# Reading a nanobody interface, side chain by side chain

The surface our nanobody covers is a patch of helices and connecting loops, where nonpolar side chains mingle with charged ones. It belongs to our target, a retrotransposon gag domain-containing protein from Rossellomorea marisflavi. Every complex here is a model, and every binding outcome is a prediction drawn from such models, not a measurement.

Here is the target: MRTIKGAALIGEFNILLREMRQKLNEANIDEYVRKFERLYKRLGKFNRKNKDARFKAGFVKAEEGTGRVIDFLKGPGDPAVYKEALEMLKKAVELMPGDKT

And here is the starting nanobody: EVQLVESGGGLVQPGGSLRLSCAASGFTFGDAAMAWFRQAPGKEREGVSGILIVIGLTYYADSVKGRFTISSDNAKNTVYLQMNSLRPEDTAVYYCARVTLSGRFSISPEAADYWGKGTLVTVSS

Predicted structure:
Amino acid sequence: MRTIKGAALIGEFNILLREMRQKLNEANIDEYVRKFERLYKRLGKFNRKNKDARFKAGFVKAEEGTGRVIDFLKGPGDPAVYKEALEMLKKAVELMPGDKT
Amino acid sequence: EVQLVESGGGLVQPGGSLRLSCAASGFTFGDAAMAWFRQAPGKEREGVSGILIVIGLTYYADSVKGRFTISSDNAKNTVYLQMNSLRPEDTAVYYCARVTLSGRFSISPEAADYWGKGTLVTVSS
């Protein structure tokens, strides 16, 4: 149950990131900051309570990647910060058991 | 060496449209922030529009919002400015620049490290 909710949170990150790539503009930056901050808080809360070691590395990396997206959106728009966030999401997915085919 | 070459300027009647192009070379285009500036006679150079290419994030001066659209073609290393509903007040030399975007809502000439030579846009009857 908690592991299923954690995997759903990584899915939400992926969906939100895809939406942002299509829709982000100067008028809605703060909306996306709020969306990623809510997701970041939910991941952090989940990760503190998660007892399933099989998923821990992936969920921690997803929390870190979400934080880096927030840093990019609040900062000067450094492309290196954005690219680092994408690598953390990729690593988070790779660290999740199951769907590696 | 960084090069920025603008084209597409000309004479157009009020209400008309023009598309400016800026061909860029000498740097990693996909990592850049690019902007259009303009300078009317007797006025200071001002930011018109900018784009952070890595994510497609765009900025517009209030005076051009809804009329101008910035875009890029990353395969051609080219930035465009589509200018619609042109007004006499839009008459200026338009410059392409490579910039560091500071603040999410404004573009400053002080942020530009490379400039094109400019292309003249005249909006007149």
């Amino acid at each position: 149950m908690r592991t299923i909710k954690g995997a759903a949170l990584i899915g939400e990150f992926n969906i939100l990131l895809r939406e942002m790539r299509q829709k982000l503009n100067e008028a809605n930056i703060d909306e996306y900051v709020r969306k990623f901050e809510r997701l970041y808080k939910r991941l952090g809360k989940f990760n503190r309570k998660n007892k399933d070691a099989r998923f821990k590395a992936g969920f921690v990396k997803a929390e870190e990647g979400t934080g880096r997206v927030i840093d990019f959106l609040k900062g000067p728009g450094d492309p290196a910060v954005y690219k680092e966030a994408l690598e953390m999401l990729k690593k988070a997915v790779e660290l999740m058991p199951g769907d590696k085919t | 060496e960084v090069q920025l070459v603008e084209s597409g300027g000309g004479l157009v009647q009020p209400g008309g449209s023009l598309r400016l192009s800026c061909a860029a070379s000498g740097f990693t285009f996909g990592d850049a922030a690019m902007a259009w500036f303009r300078q009317a006679p007797g006025k200071e150079r001002e930011g018109v529009s900018g784009i952070l290419i890595v994510i497609g994030l765009t900025y517009y001066a209030d005076s051009v919002k809804g009329r101008f659209t910035i875009s890029s073609d990353n395969a051609k290393n080219t930035v465009y400015l589509q200018m619609n509903s042109l007004r006499p007040e839009d008459t200026a030399v338009y410059y392409c620049a490579r910039v560091t975007l500071s603040g999410r809502f404004s573009i400053s000439p002080e942020a530009a490290d490379y400039w094109g030579k400019g292309t003249l846009v005249t909006v007149s009857s």

We number each chain sequentially, without an antibody scheme. At the outset, the binder's CDR2 loop lays L52, V54, I55 and L57 across a largely nonpolar area around target L24, F72 and Y82. Binder D31, K65 and R104 form salt bridges with target K83, E26 and D30, respectively. All mutations are in the binder, and each variant is built from and compared with the best design up to that point, which we call the reference.

## Variant 1: position 103

Changing G to K at position 103, in CDR3, slightly complicates the side chain and improves predicted binding. The glycine has no steady contact, and the lysine only grazes target P76. Elsewhere, binder V54 gains target F72, while binder R104 loses its salt bridge. The benefit may be indirect, perhaps through loop shape. This becomes the reference.

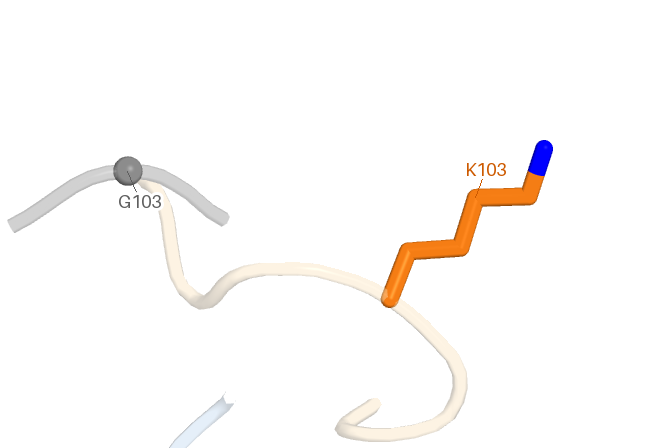
G to K at position 103, with the old binder overlaid on the new pose and no target residue near enough to draw; close-ups show old side chains gray, new ones orange and target residues blue. Only one of the repeated predictions is pictured each time, with dashes for its possible hydrogen bonds; only those that persist from model to model count as bonds in the text.

## Variant 2: positions 31 and 55

D to W at position 31, with I to K at 55, is predicted to lower affinity sharply. The model cannot place this binder reliably. Plausibly, it suffers both from losing CDR1's salt bridge to target K83 and from putting a charge among target M20, L24, F72 and Y82.

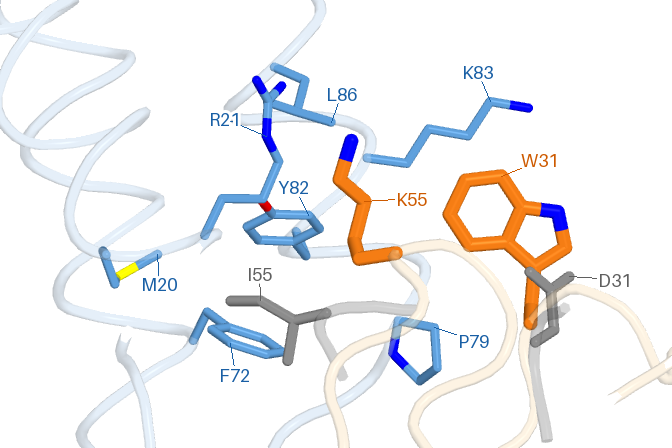
D to W at 31 and I to K at 55, with target M20, F72, Y82 and K83.

## Variant 3: positions 31 and 104

Computationally, the binder carrying D to E at position 31 and R to T at 104 binds far less favorably than the reference. Its placement is uncertain. Glutamate keeps the charge that suits target K83 but adds length, and the arginine only brushes target P76, so neither is an obvious culprit.

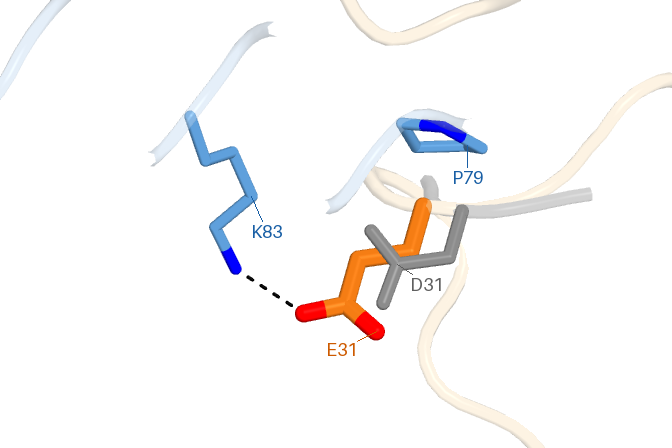
D to E at 31, with target P79 and K83.

## Variant 4: position 101

The variant with L to F at position 101 shows reduced predicted binding. The CDR3 leucine skims target P76, G77 and P79; the ring skims only P76. Binder F105 reaches target E26, but binder V54 loses target F72, and binder Y60 loses its backbone hydrogen bond to E26. The extra bulk seems to unsettle existing contacts.

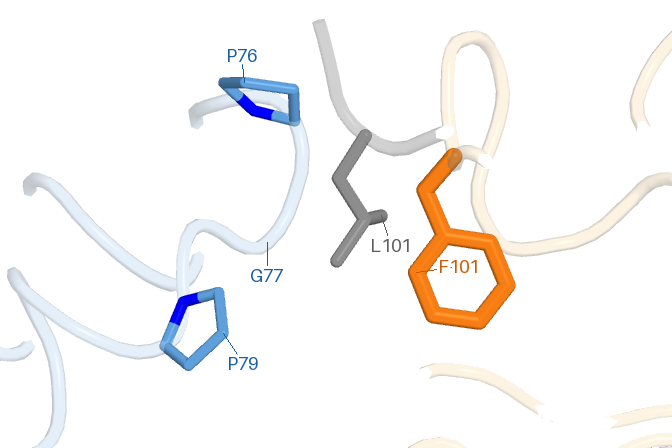
L to F at 101, with target P76, G77 and P79.

## Variant 5: positions 54 and 58

V to I at position 54, with T to N at 58, is classed by the prediction as strongly affinity-lowering. No dependable complex emerges. The valine rests against target F72, P79 and Y82, while the threonine hardly reaches target E26. We cannot separate their effects here.

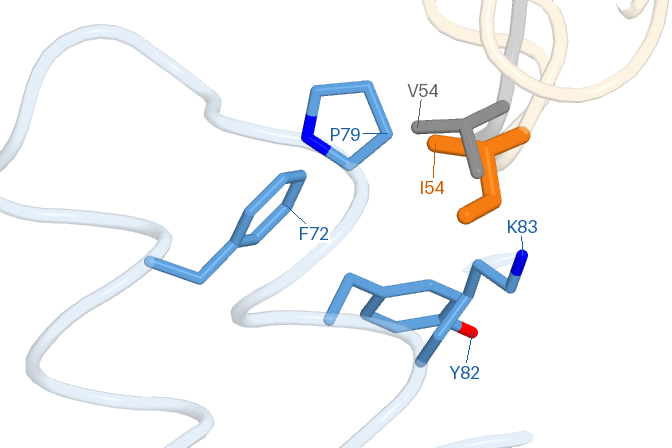
V to I at 54, with target F72, P79, Y82 and K83.

## Variant 6: positions 31, 55 and 101

With D to I at position 31, I to L at 55 and L to I at 101, modeled binding is far less favorable. The binder's position is unresolved. Two swaps merely move a branch, but isoleucine at 31 cannot pair with target K83, which makes it a natural suspect.

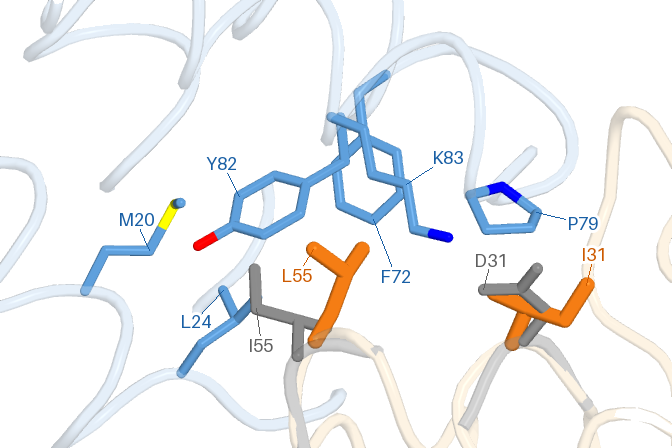
D to I at 31 and I to L at 55, overlaid on the reference pose, with target L24, F72, Y82 and K83.

## Variant 7: positions 31 and 52

Combining D to I at position 31 with L to I at 52 greatly reduces predicted binding. Again we have no trustworthy arrangement. Besides removing the acid, this reshapes the side chain lying against target F72 and G77.

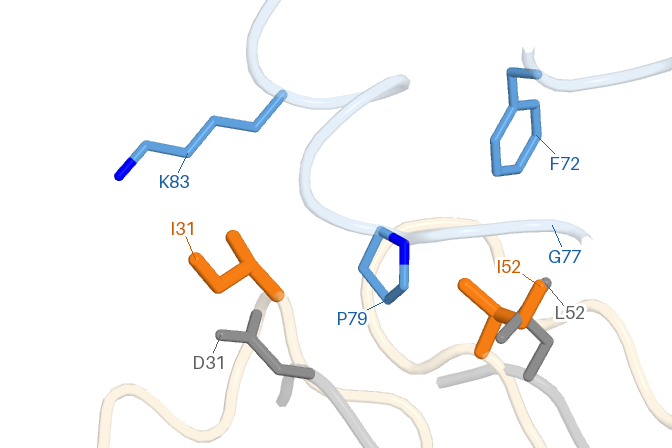
D to I at 31 and L to I at 52, with target F72, G77, P79 and K83.

## Variant 8: positions 31 and 101

D to I at position 31, now with L to W at 101, is expected to cost a great deal of affinity. The model settles on no clear complex. Tryptophan may crowd the target's P76 loop, though the missing salt bridge could be explanation enough.

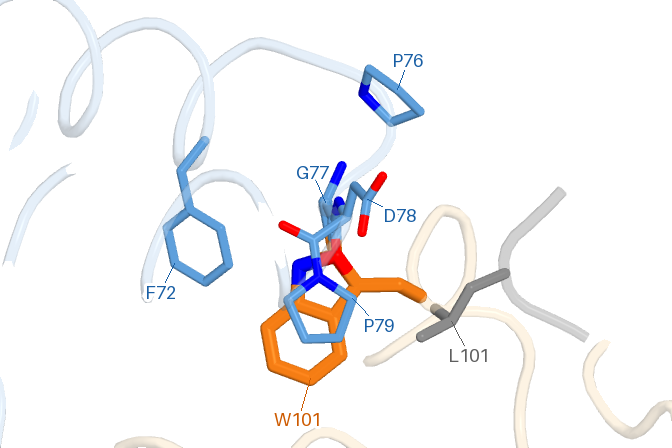
L to W at 101, with target F72, P76, G77, D78 and P79.

## Variant 9: positions 52 and 104

Computationally, L to F at position 52, with R to Y at 104, compares very poorly with the reference. The docking geometry is doubtful. A ring may not fit the leucine's place beside target F72 and G77, but CDR3 also loses a charge.

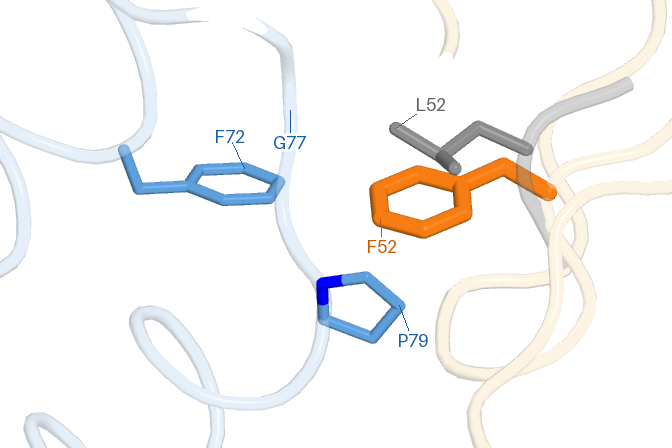
L to F at 52, with target F72, G77 and P79.

## Variant 10: position 52

The variant with L to G at position 52 shows much weaker predicted binding. No convincing pose remains, and this time a single mutation is responsible. Glycine removes the side chain covering target F72 and G77, and may also loosen CDR2.

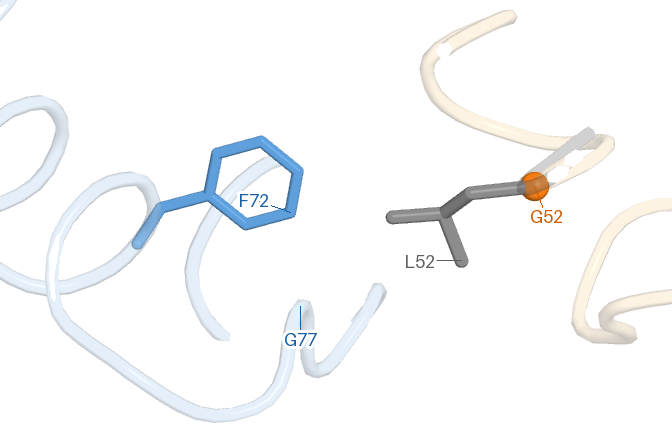
L to G at 52, overlaid on the reference pose, with target F72 and G77.

## Variant 11: positions 54 and 57

V to I at position 54, with L to F at 57, is predicted to enhance affinity. I54 keeps target P79 and Y82, trading F72 for K83. F57 keeps target L24, N25 and I29 and adds E26. Binder F105 now meets target I29 and F72, and binder R104 regains its salt bridge, although binder Y60 loses its hydrogen bond.

Fuller nonpolar coverage probably helps. We adopt both mutations, and I54's presence here casts suspicion on N58 in variant 5.

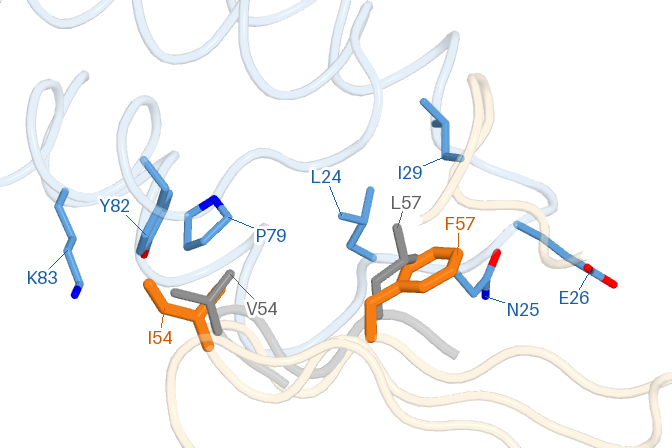
V to I at 54 and L to F at 57, with target L24, N25, E26, I29, P79, Y82 and K83.

## Variant 12: positions 55, 99 and 101

In the model, the binder carrying I to V at position 55, V to M at 99 and L to F at 101 binds far less favorably. V55 adds target L24, and F101 lies along target G77, D78 and P79, but binder F105 lets go of target F72 and L73. Neither residue at 99, in CDR3, makes steady contact.

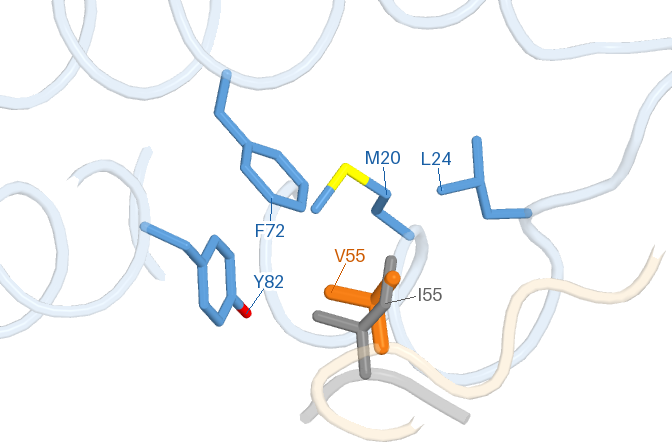
I to V at 55, with target M20, L24, F72 and Y82.

## Variant 13: positions 55 and 101

The variant with just I to V at position 55 and L to F at 101 shows reduced predicted binding. V55 again adds target L24 and F101 meets target P79, while binder F105 loses target L73 and P76. The drop is smaller than with M99, suggesting that methionine does harm indirectly.

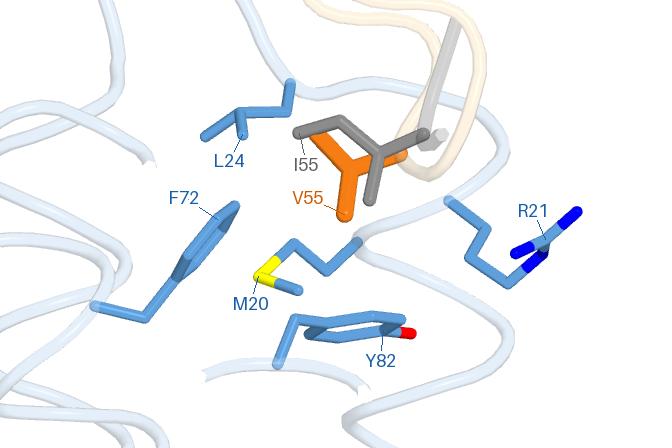
I to V at 55, with target M20, R21, L24, F72 and Y82.

## Variant 14: positions 58 and 101

T to A at position 58, with L to F at 101, comes out as affinity-enhancing in the prediction. A58 only grazes target E26, but F101 now spans target P76 through P79. Binder R104 hydrogen-bonds to the backbone of target L73 and leans on K74, and binder I55 reaches target R21. In exchange, binder L52 loses target F72 and G77, and binder F105 loses F72.

The ring's value apparently depends on its surroundings, given its earlier showings. The pair enters the reference together.

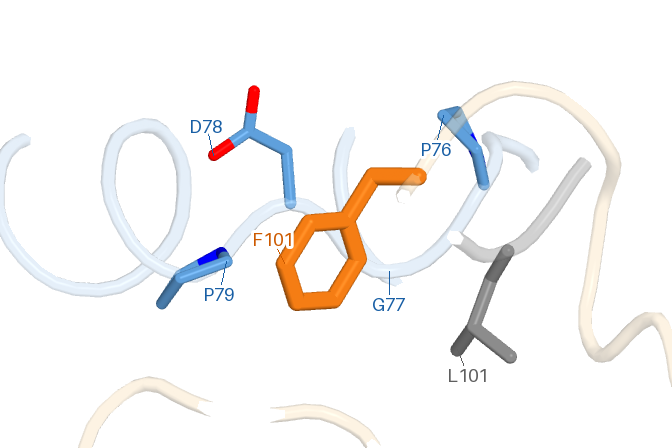
L to F at 101, with the old binder overlaid on the new pose, beside target P76, G77, D78 and P79.

## Variant 15: positions 55 and 57

Computationally, I to V at position 55, with F to V at 57, binds far less favorably than the reference. The model finds no secure placement. Shrinking both side chains may leave too little cover, especially where the ring spans target L24, N25, E26 and I29.

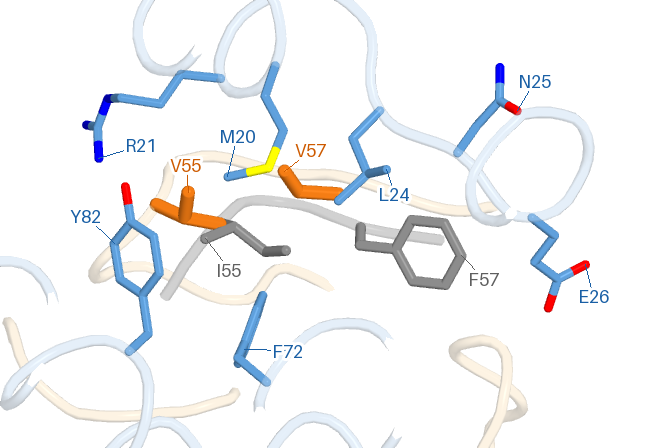
I to V at 55 and F to V at 57, with target L24, N25, E26, F72 and Y82.

## Variant 16: positions 57 and 59

The variant with F to W at position 57 and Y to K at 59 shows greatly reduced predicted binding. W57 loses target E26. K59 touches E26, as the tyrosine does, but binder K65 loses its salt bridge there, and binder R104 loses its hydrogen bond. Offering another lysine to this acid seems no substitute for the existing arrangement.

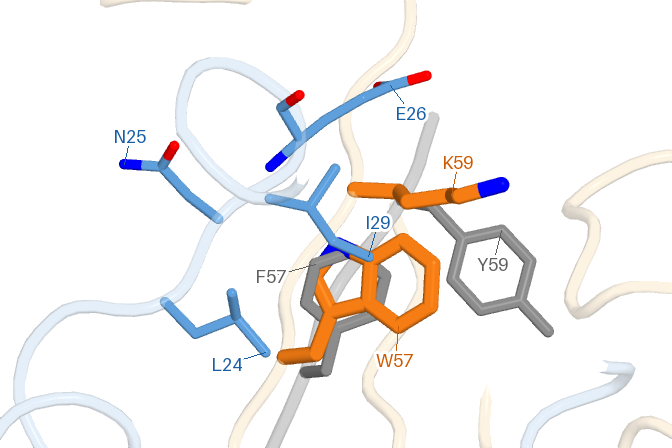
F to W at 57 and Y to K at 59, with target L24, N25, E26 and I29.

## Variant 17: positions 55, 56 and 111

I to V at position 55, G to N at 56 and A to D at 111 are together predicted to enhance affinity. V55 trades target R21 for L24, keeping F72 and Y82. N56 lightly touches target R21 and L24, where glycine has no steady contact, and binder I54 gains target F72. Position 111, in CDR3, stays off the target. CDR2 may fit more snugly, but we cannot credit one mutation. All three are kept.

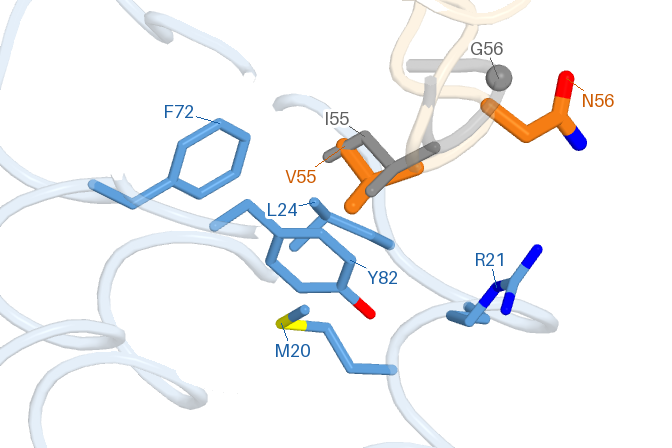
I to V at 55 and G to N at 56, with target M20, R21, L24, F72 and Y82.

## What the predictions favor

Variant 17 is our best design, with a confidently modeled interface and far better predicted binding than the start. It carries I54, V55, N56, F57, A58, F101, K103 and D111.

Here is its sequence: EVQLVESGGGLVQPGGSLRLSCAASGFTFGDAAMAWFRQAPGKEREGVSGILIIVNFAYYADSVKGRFTISSDNAKNTVYLQMNSLRPEDTAVYYCARVTFSKRFSISPEDADYWGKGTLVTVSS

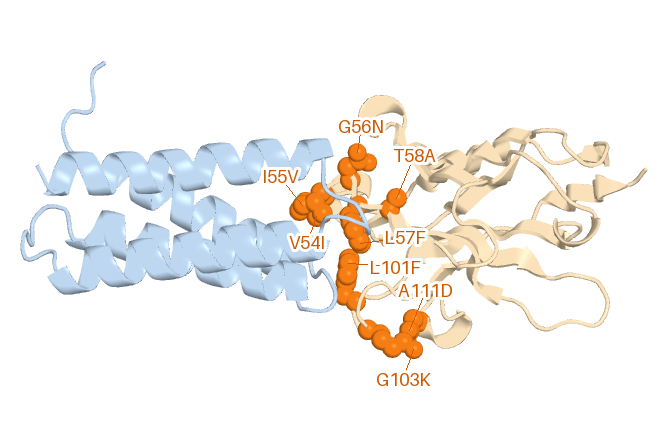
The final complex, with target pale blue, binder pale orange and side chains that differ from the start as orange spheres.

The predictions favor a nonpolar center with polar anchors. Branched aliphatic residues at binder 54 and 55 cover target F72 and Y82. Phenylalanines at 57 and 105 meet target I29, and one at 101 can follow the P76 to P79 stretch when its surroundings allow. Around them, binder D31 pairs with target K83, binder Y59, Y60 and K65 hold target E26, and binder R104 reaches the backbone of target L73.

They argue against stripping binder L52 to glycine or putting methionine at 99. More tentatively, since these changes only come in combinations, avoid replacing D31 or R104, charging position 55, or moving to valine or tryptophan at 57. Above all, judge each side chain alongside its neighbors.